Nanobody mutations at a helical site on a Bacillota phage protein

The target is a phage protein from Bacillota, possibly a single domain of it. The binder is a nanobody of 113 residues.

Target sequence: MNYDMMLGKYISYAERVLPNDELNEVKHYYKHCEYEMALEGLLIELINTGKYPENFKYDKWEELVVYYDLNNESVFNEDIWDKFVLWEKKFN

Starting nanobody: QVQLQESGGGLVQAGGSLRLSCAASGNIDIRYGAGWYRQAPGKEREFVAAIYRGGDTDYADSVKGRFTISRDNAKNTVYLQMNSLKPEDTAVYYCASPFRRYWGQGTQVTVSS

The two are predicted to dock like this:
Amino acid sequence: MNYDMMLGKYISYAERVLPNDELNEVKHYYKHCEYEMALEGLLIELINTGKYPENFKYDKWEELVVYYDLNNESVFNEDIWDKFVLWEKKFN
Amino acid sequence: QVQLQESGGGLVQAGGSLRLSCAASGNIDIRYGAGWYRQAPGKEREFVAAIYRGGDTDYADSVKGRFTISRDNAKNTVYLQMNSLKPEDTAVYYCASPFRRYWGQGTQVTVSS
Repeated sequence: MNYDMMLGKYISYAERVLPNDELNEVKHYYKHCEYEMALEGLLIELINTGKYPENFKYDKWEELVVYYDLNNESVFNEDIWDKFVLWEKKFN
Repeated sequence: QVQLQESGGGLVQAGGSLRLSCAASGNIDIRYGAGWYRQAPGKEREFVAAIYRGGDTDYADSVKGRFTISRDNAKNTVYLQMNSLKPEDTAVYYCASPFRRYWGQGTQVTVSS
């Protein structure tokens, strides 16, 4: 599994539910290969809005989050893992 | 506890300059980026400028060439140098951590004609 490419697809899924200006920072980090920061930012934007990306499958998102080690460490939001778990549980 | 503190706002005549500062504390590290936003009365908050981890910057079209975002990593502080100010720049200016996780309280900039 190429998780860096998977993240790129997931950013595109979020484009349909978030305004472009909310994703500009995420896309900037992704473009510059700062993938951990890009994913953390993407989660922050989605969780803050309460929206779910197109074709959301929580097990696949969880796999991505764990791959980038956001269950153990983060740059922007120390409790991002806890917030992600709560956010995904509210889906359906 | 305040994690982002803006300062440097005030009243200035059109064509004048102001320098805004945003001091970060707590777990906010501006080396990972920061941004400036503004909100005029009766309008939505709008993007002004951003500085990213690598030092790349981005500006709203309305401020390009007049405003410069910069940072001092040692002081954990972000700046907005505002030159050639216009009355339409009148707003409360807010700094924000990456992804707008945290906001400052805002500082008023008033540009008189």

The site comprises target helix residues E22, E25, V26, H28, Y29, H32, M37, G41, I44, E45 and N48, together with loop residues V75 and F76. Numbering is sequential along each chain and follows no antibody scheme. All structures and effects on binding described here are computed predictions, not laboratory measurements. Mutations are always in the nanobody, and each step is compared with the best design so far.

The first step, Y32->T + Y52->F, scores above the starting design. In CDR1, T32 keeps the tyrosine's backbone hydrogen bond to target Y29 and its packing on F76, but gives up M37 and V75. In CDR2, F52 lies against target H28 and Y29, where the tyrosine lay against E25 and H28. Neither mutation can be credited alone, and both are carried forward.

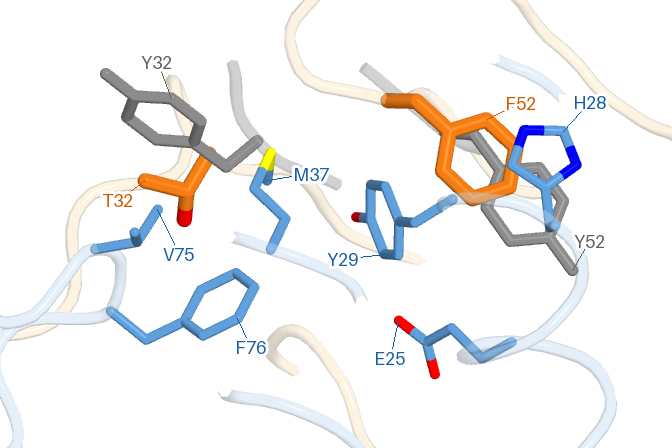
Y32->T + Y52->F near target E25, H28, Y29, M37, V75 and F76, with old side chains gray, new ones orange and target residues blue. The close-ups each come from a single predicted structure, whose polar contacts are dashed; the text follows the consensus of the predictions, so the two can differ.

T32->V + F99->Y is disfavored by the calculation. V32 touches target V75 and F76 but lacks the backbone hydrogen bond to Y29. In CDR3, F99 sits among target E25, V26, Y29, G41, I44, E45 and F76; tyrosine adds a hydrogen bond to the M37 backbone but loses I44 and E45. Either mutation could be responsible, and neither is kept.

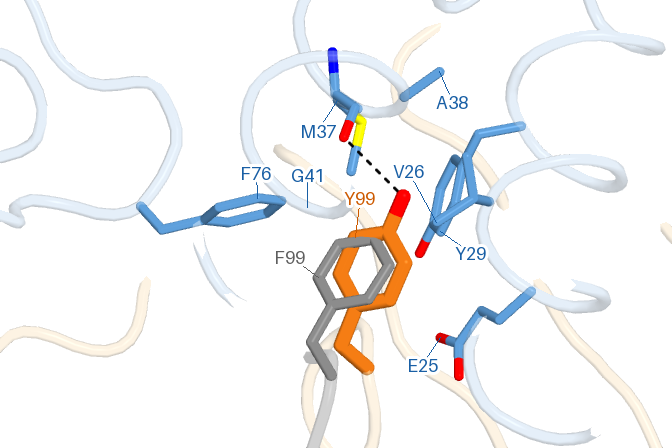
F99->Y among target E25, V26, Y29, M37, G41 and F76.

F52->N scores far below the best design so far. The phenyl ring rested on target H28 and Y29, whereas the asparagine variant has no reliable predicted placement. A small polar amide probably cannot replace a flat face against these two rings.

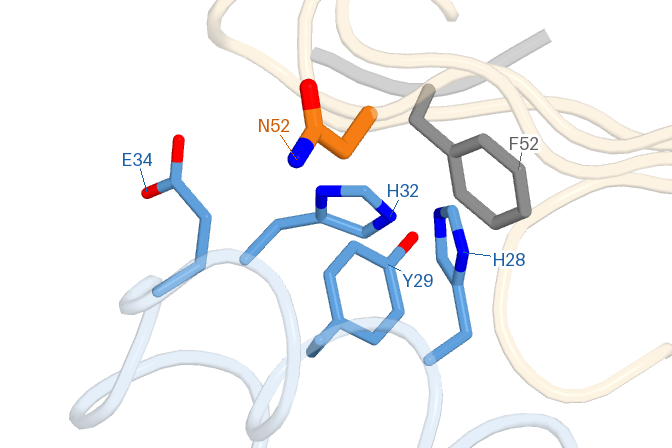
F52->N beside target H28, Y29, H32 and E34.

The calculation strongly disfavors F99->R, and the model cannot settle on a bound arrangement. Although target E25 and E45 border this position, F99 also contacts V26, Y29, I44 and F76. That largely nonpolar pocket is likely a poor home for a charged group.

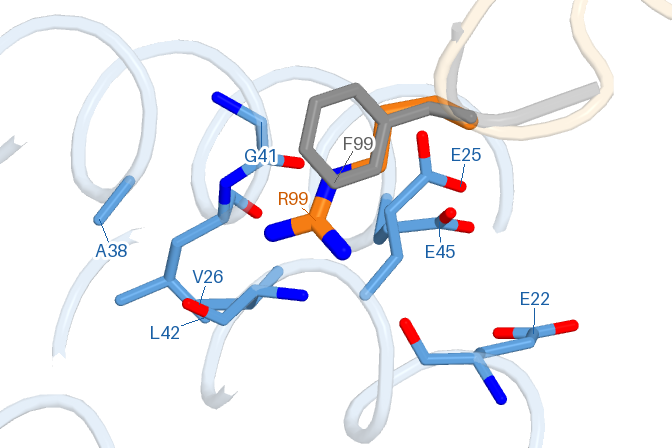
F99->R laid onto the earlier design's pose, near target E22, E25, V26, G41 and E45.

R100->H scores far above the best design so far and is carried forward. This CDR3 arginine formed salt bridges with target E25 and E45; histidine instead hydrogen-bonds to and packs against E22 and E45. Nanobody R101 also gains a hydrogen bond to the target F76 backbone and a contact with N77. A compact polar ring may fit between the glutamates better than a long charged chain.

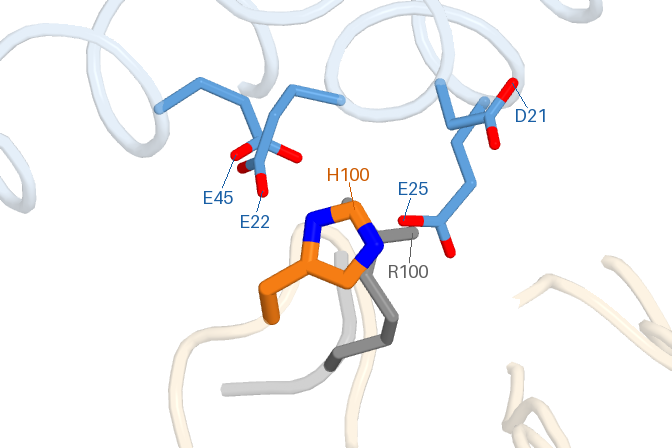
R100->H near target D21, E22, E25 and E45.

F52->Y + F99->R is strongly disfavored. F52, now touching target E25 as well as H28 and Y29, and the pocket residue F99 are both replaced, and no dependable complex emerges. Arginine is the likelier cause, since it had this effect alone and the starting design accommodated Y52.

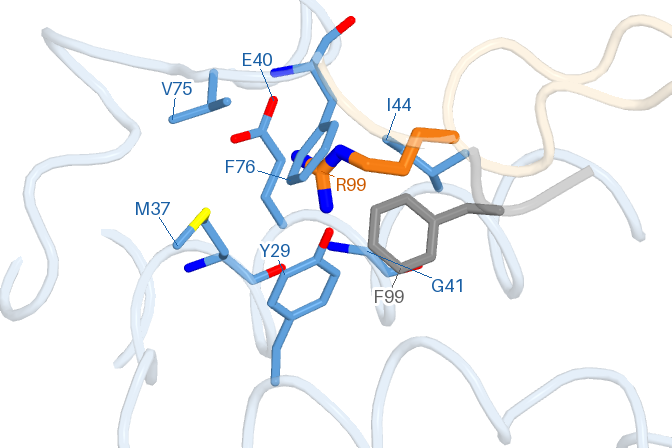
F99->R laid onto the earlier design's pose, near target Y29, M37, I44, V75 and F76.

With F52->L + P98->G, the design scores far lower. The docking becomes uncertain, so nothing can be said about what replaces F52 on target H28 and Y29 or CDR3 residue P98 on target F76. Leucine removes an aromatic face and glycine may loosen the loop, but this step cannot separate the two effects.

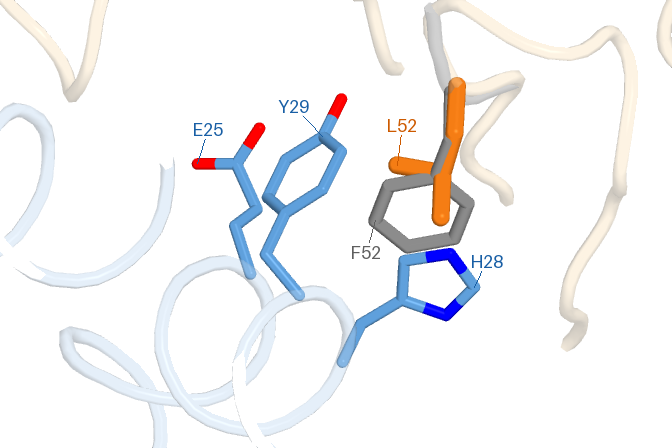
F52->L laid onto the earlier design's pose, beside target E25, H28 and Y29.

R101->K also scores far below the best design so far. The CDR3 arginine's hydrogen bond to the target F76 backbone and its packing on N77 disappear, and the lysine lies near target K83. Like-charge repulsion without compensating contacts may account for the drop.

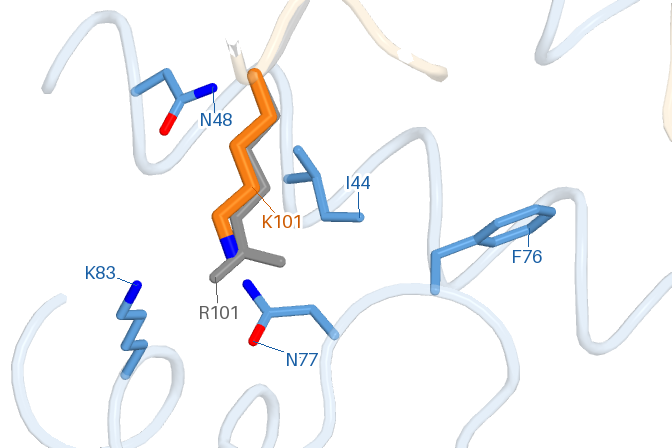
R101->K near target I44, N48, F76, N77 and K83.

R53->I + F99->I is heavily disfavored by the calculation. Beforehand, R53 in CDR2 makes a backbone hydrogen bond to target Y29 and packs on Y29 and V75, while F99 occupies the pocket. The variant has no trustworthy pose. Branched isoleucine may fill the pocket poorly, although the contribution of each mutation is unknown.

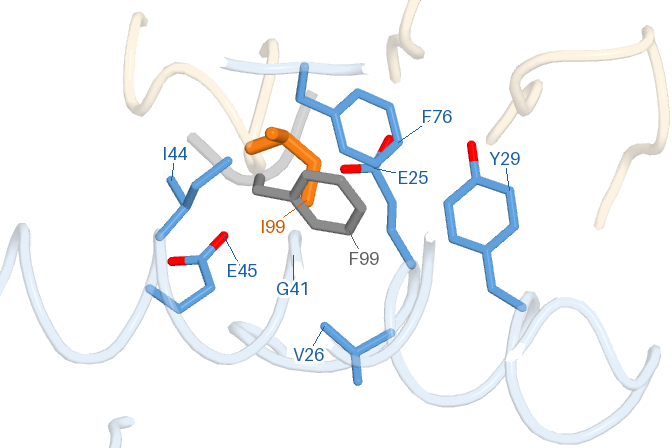
F99->I among target E25, V26, Y29, G41, I44, E45 and F76.

F99->Y, this time alone, scores far lower. Tyrosine retains the phenylalanine's contacts and adds a hydrogen bond to the target M37 backbone, while nanobody H100 stops packing on E45. These small changes do not explain so large a drop, though the pocket may have little room for a hydroxyl.

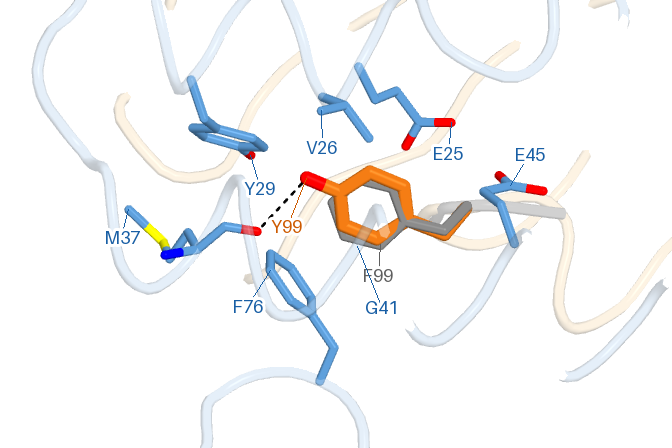
F99->Y among target E25, V26, Y29, M37, G41, E45 and F76.

The single mutation F52->L is strongly disfavored. The ring's packing on target E25, H28 and Y29 gives way to an unresolved binding mode. Leucine is therefore enough to cause a large drop without P98->G, which suggests that hydrophobicity alone does not satisfy this surface.

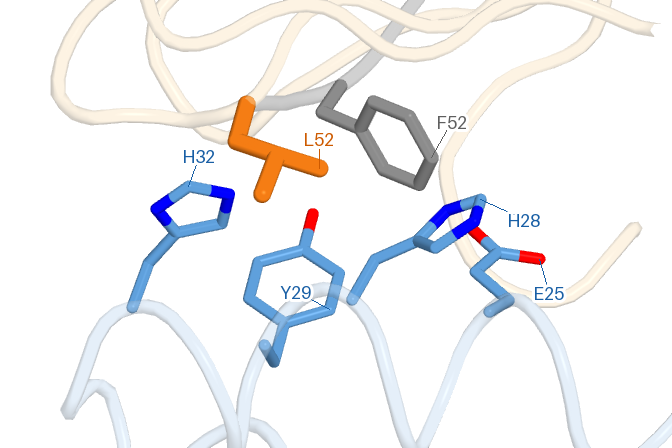
F52->L beside target E25, H28, Y29 and H32.

P98->I scores far below the best design so far. Isoleucine keeps proline's contact with target F76 and adds E25, while nanobody R53 no longer packs on Y29. Proline may matter more for shaping the backbone next to F99 than for the surface it covers.

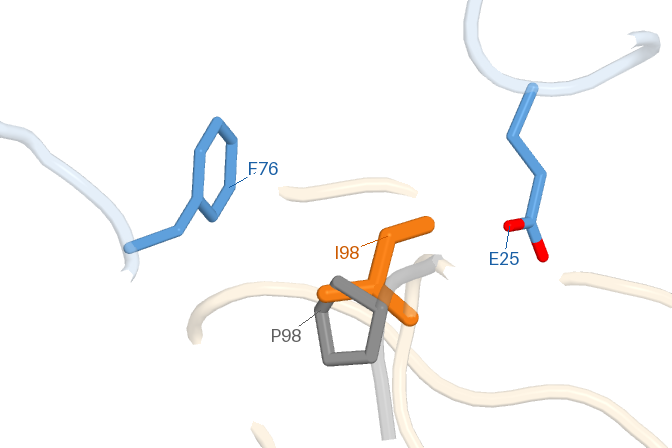
P98->I beside target E25 and F76.

The calculation strongly disfavors F99->L. Where phenylalanine reached from target V26 and Y29 across to I44 and F76, leucine yields no credible placement. The pocket appears to need the breadth and flatness of a phenyl ring as well as its nonpolar character.

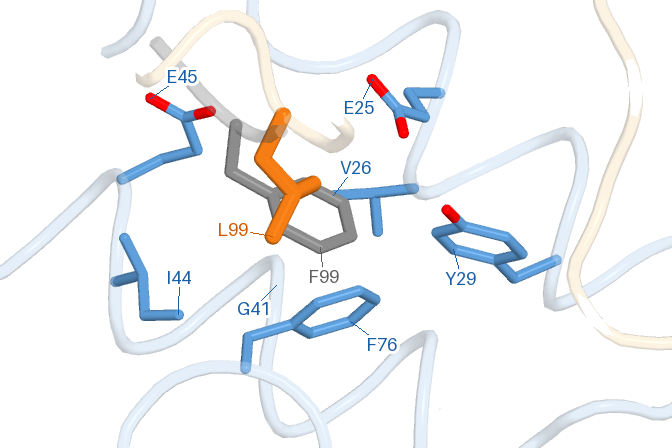
F99->L among target E25, V26, Y29, G41, I44, E45 and F76.

For F52->H + P98->N, the design scores far lower. H52 stays on target E25 and H28 but loses Y29, N98 only grazes the F76 that proline packed against, and nanobody R101 loses its packing on N77. Contact with both target rings thins, and either loss could contribute.

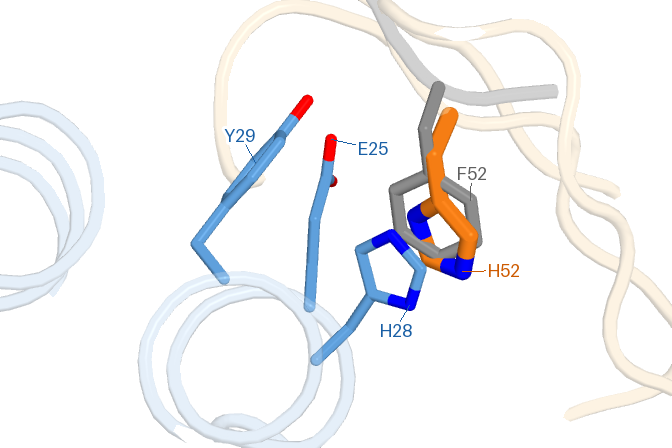
F52->H beside target E25, H28 and Y29.

F99->R, now tried alone alongside H100, is again strongly disfavored. The model finds no convincing way to dock the nanobody once the phenyl ring leaves its pocket. Improving the neighboring position evidently does not make a charge acceptable here.

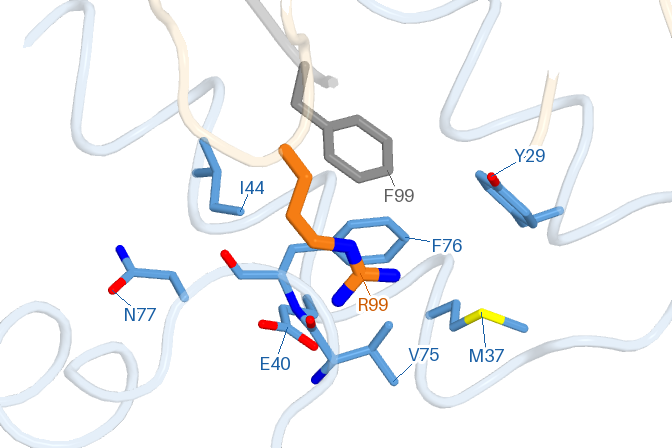
F99->R laid onto the earlier design's pose, near target Y29, M37, E40, I44, V75 and F76.

R101->S scores above the best design so far and is carried forward. Serine gives up the hydrogen bond to the target F76 backbone and the packing on N77, and merely brushes I44 and N48. The contacts do not explain the gain. One possibility is that arginine's interactions only partly offset the cost of a positive charge near target K83, a cost that lysine bears in full and serine avoids.

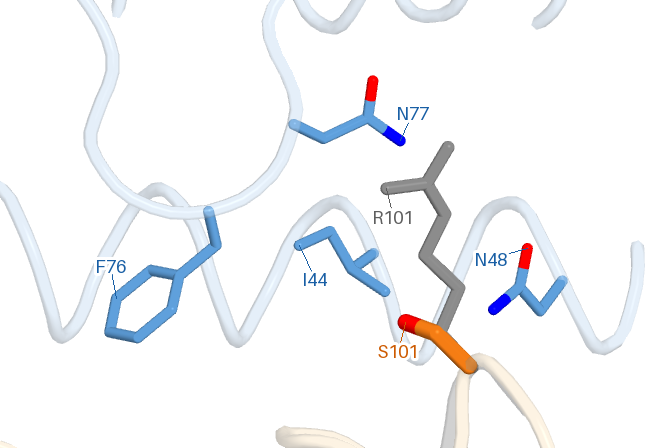
R101->S near target I44, N48, F76 and N77.

F52->Q is strongly disfavored by the calculation. Of the ring's partners, target E25, H28 and Y29, glutamine retains only H28. As with the other replacements, this suggests a need for a large aromatic side chain.

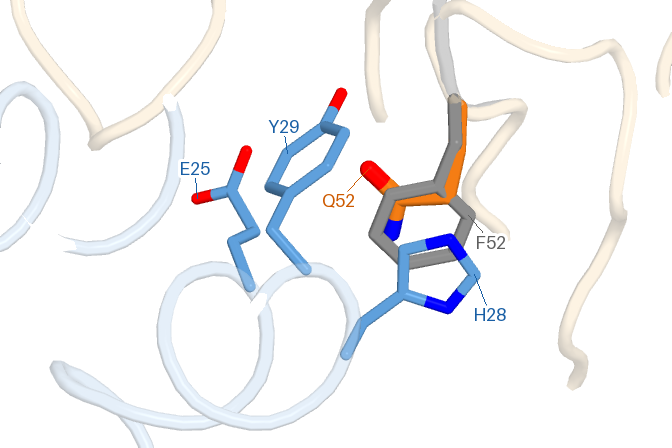
F52->Q beside target E25, H28 and Y29.

H100->V scores far lower as well. The hydrogen bonds and packing with target E22 and E45 are lost, leaving a marginal contact with E25. Valine is short and has no side-chain donor, so it probably cannot engage the glutamates as histidine or arginine does.

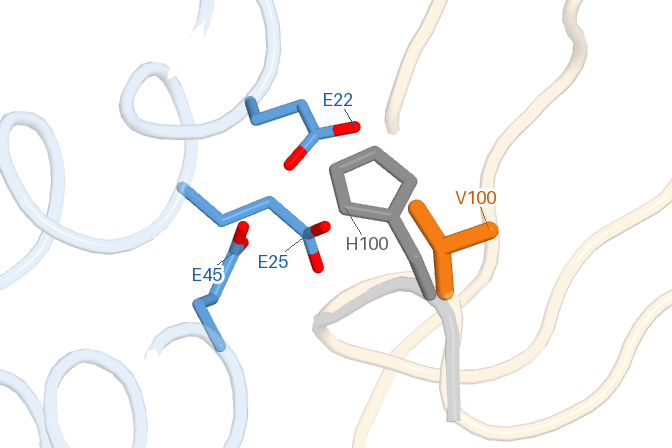
H100->V near target E22, E25 and E45.

The overall best design carries Y32->T + Y52->F + R100->H + R101->S. It scores far above the starting design, and its interface is predicted with confidence.

Final nanobody: QVQLQESGGGLVQAGGSLRLSCAASGNIDIRTGAGWYRQAPGKEREFVAAIFRGGDTDYADSVKGRFTISRDNAKNTVYLQMNSLKPEDTAVYYCASPFHSYWGQGTQVTVSS

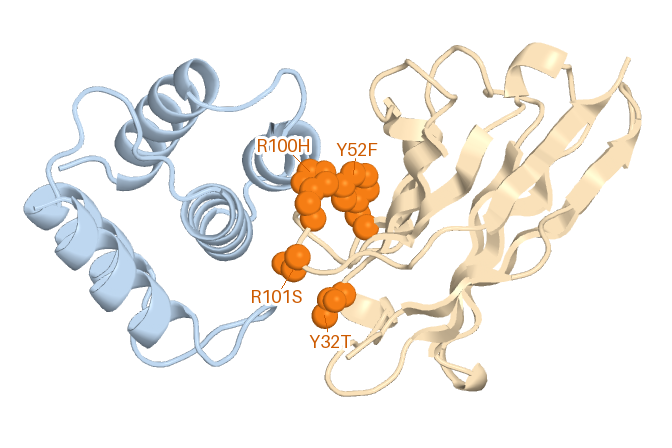
The final complex, with the target pale blue, the nanobody pale orange and side chains that differ from the start as orange spheres.

For this target, the predictions favor an interface centered on CDR3. Nanobody F99 fills the pocket formed by target V26, Y29, G41, I44 and F76, touches E45, and hydrogen-bonds through its backbone to E25. Proline is preferred at position 98, against target F76, and histidine at 100, where it bridges target E22 and E45. In CDR2, position 52 favors a large aromatic ring over target E25, H28 and Y29, with phenylalanine in the best design. Nanobody T32 on target F76, R53 on Y29 and V75, and D56 on H28 complete the interface, although none was varied alone. At the edge, position 101 does best with small, neutral serine.

The calculations argue against charged, aliphatic or hydroxyl-bearing replacements for F99, smaller or nonaromatic residues at 52, replacement of P98, valine at 100 and lysine at 101. An added hydrogen bond or an opposite charge nearby does not by itself improve predicted binding, and the fit of the side chain to its site appears to matter more.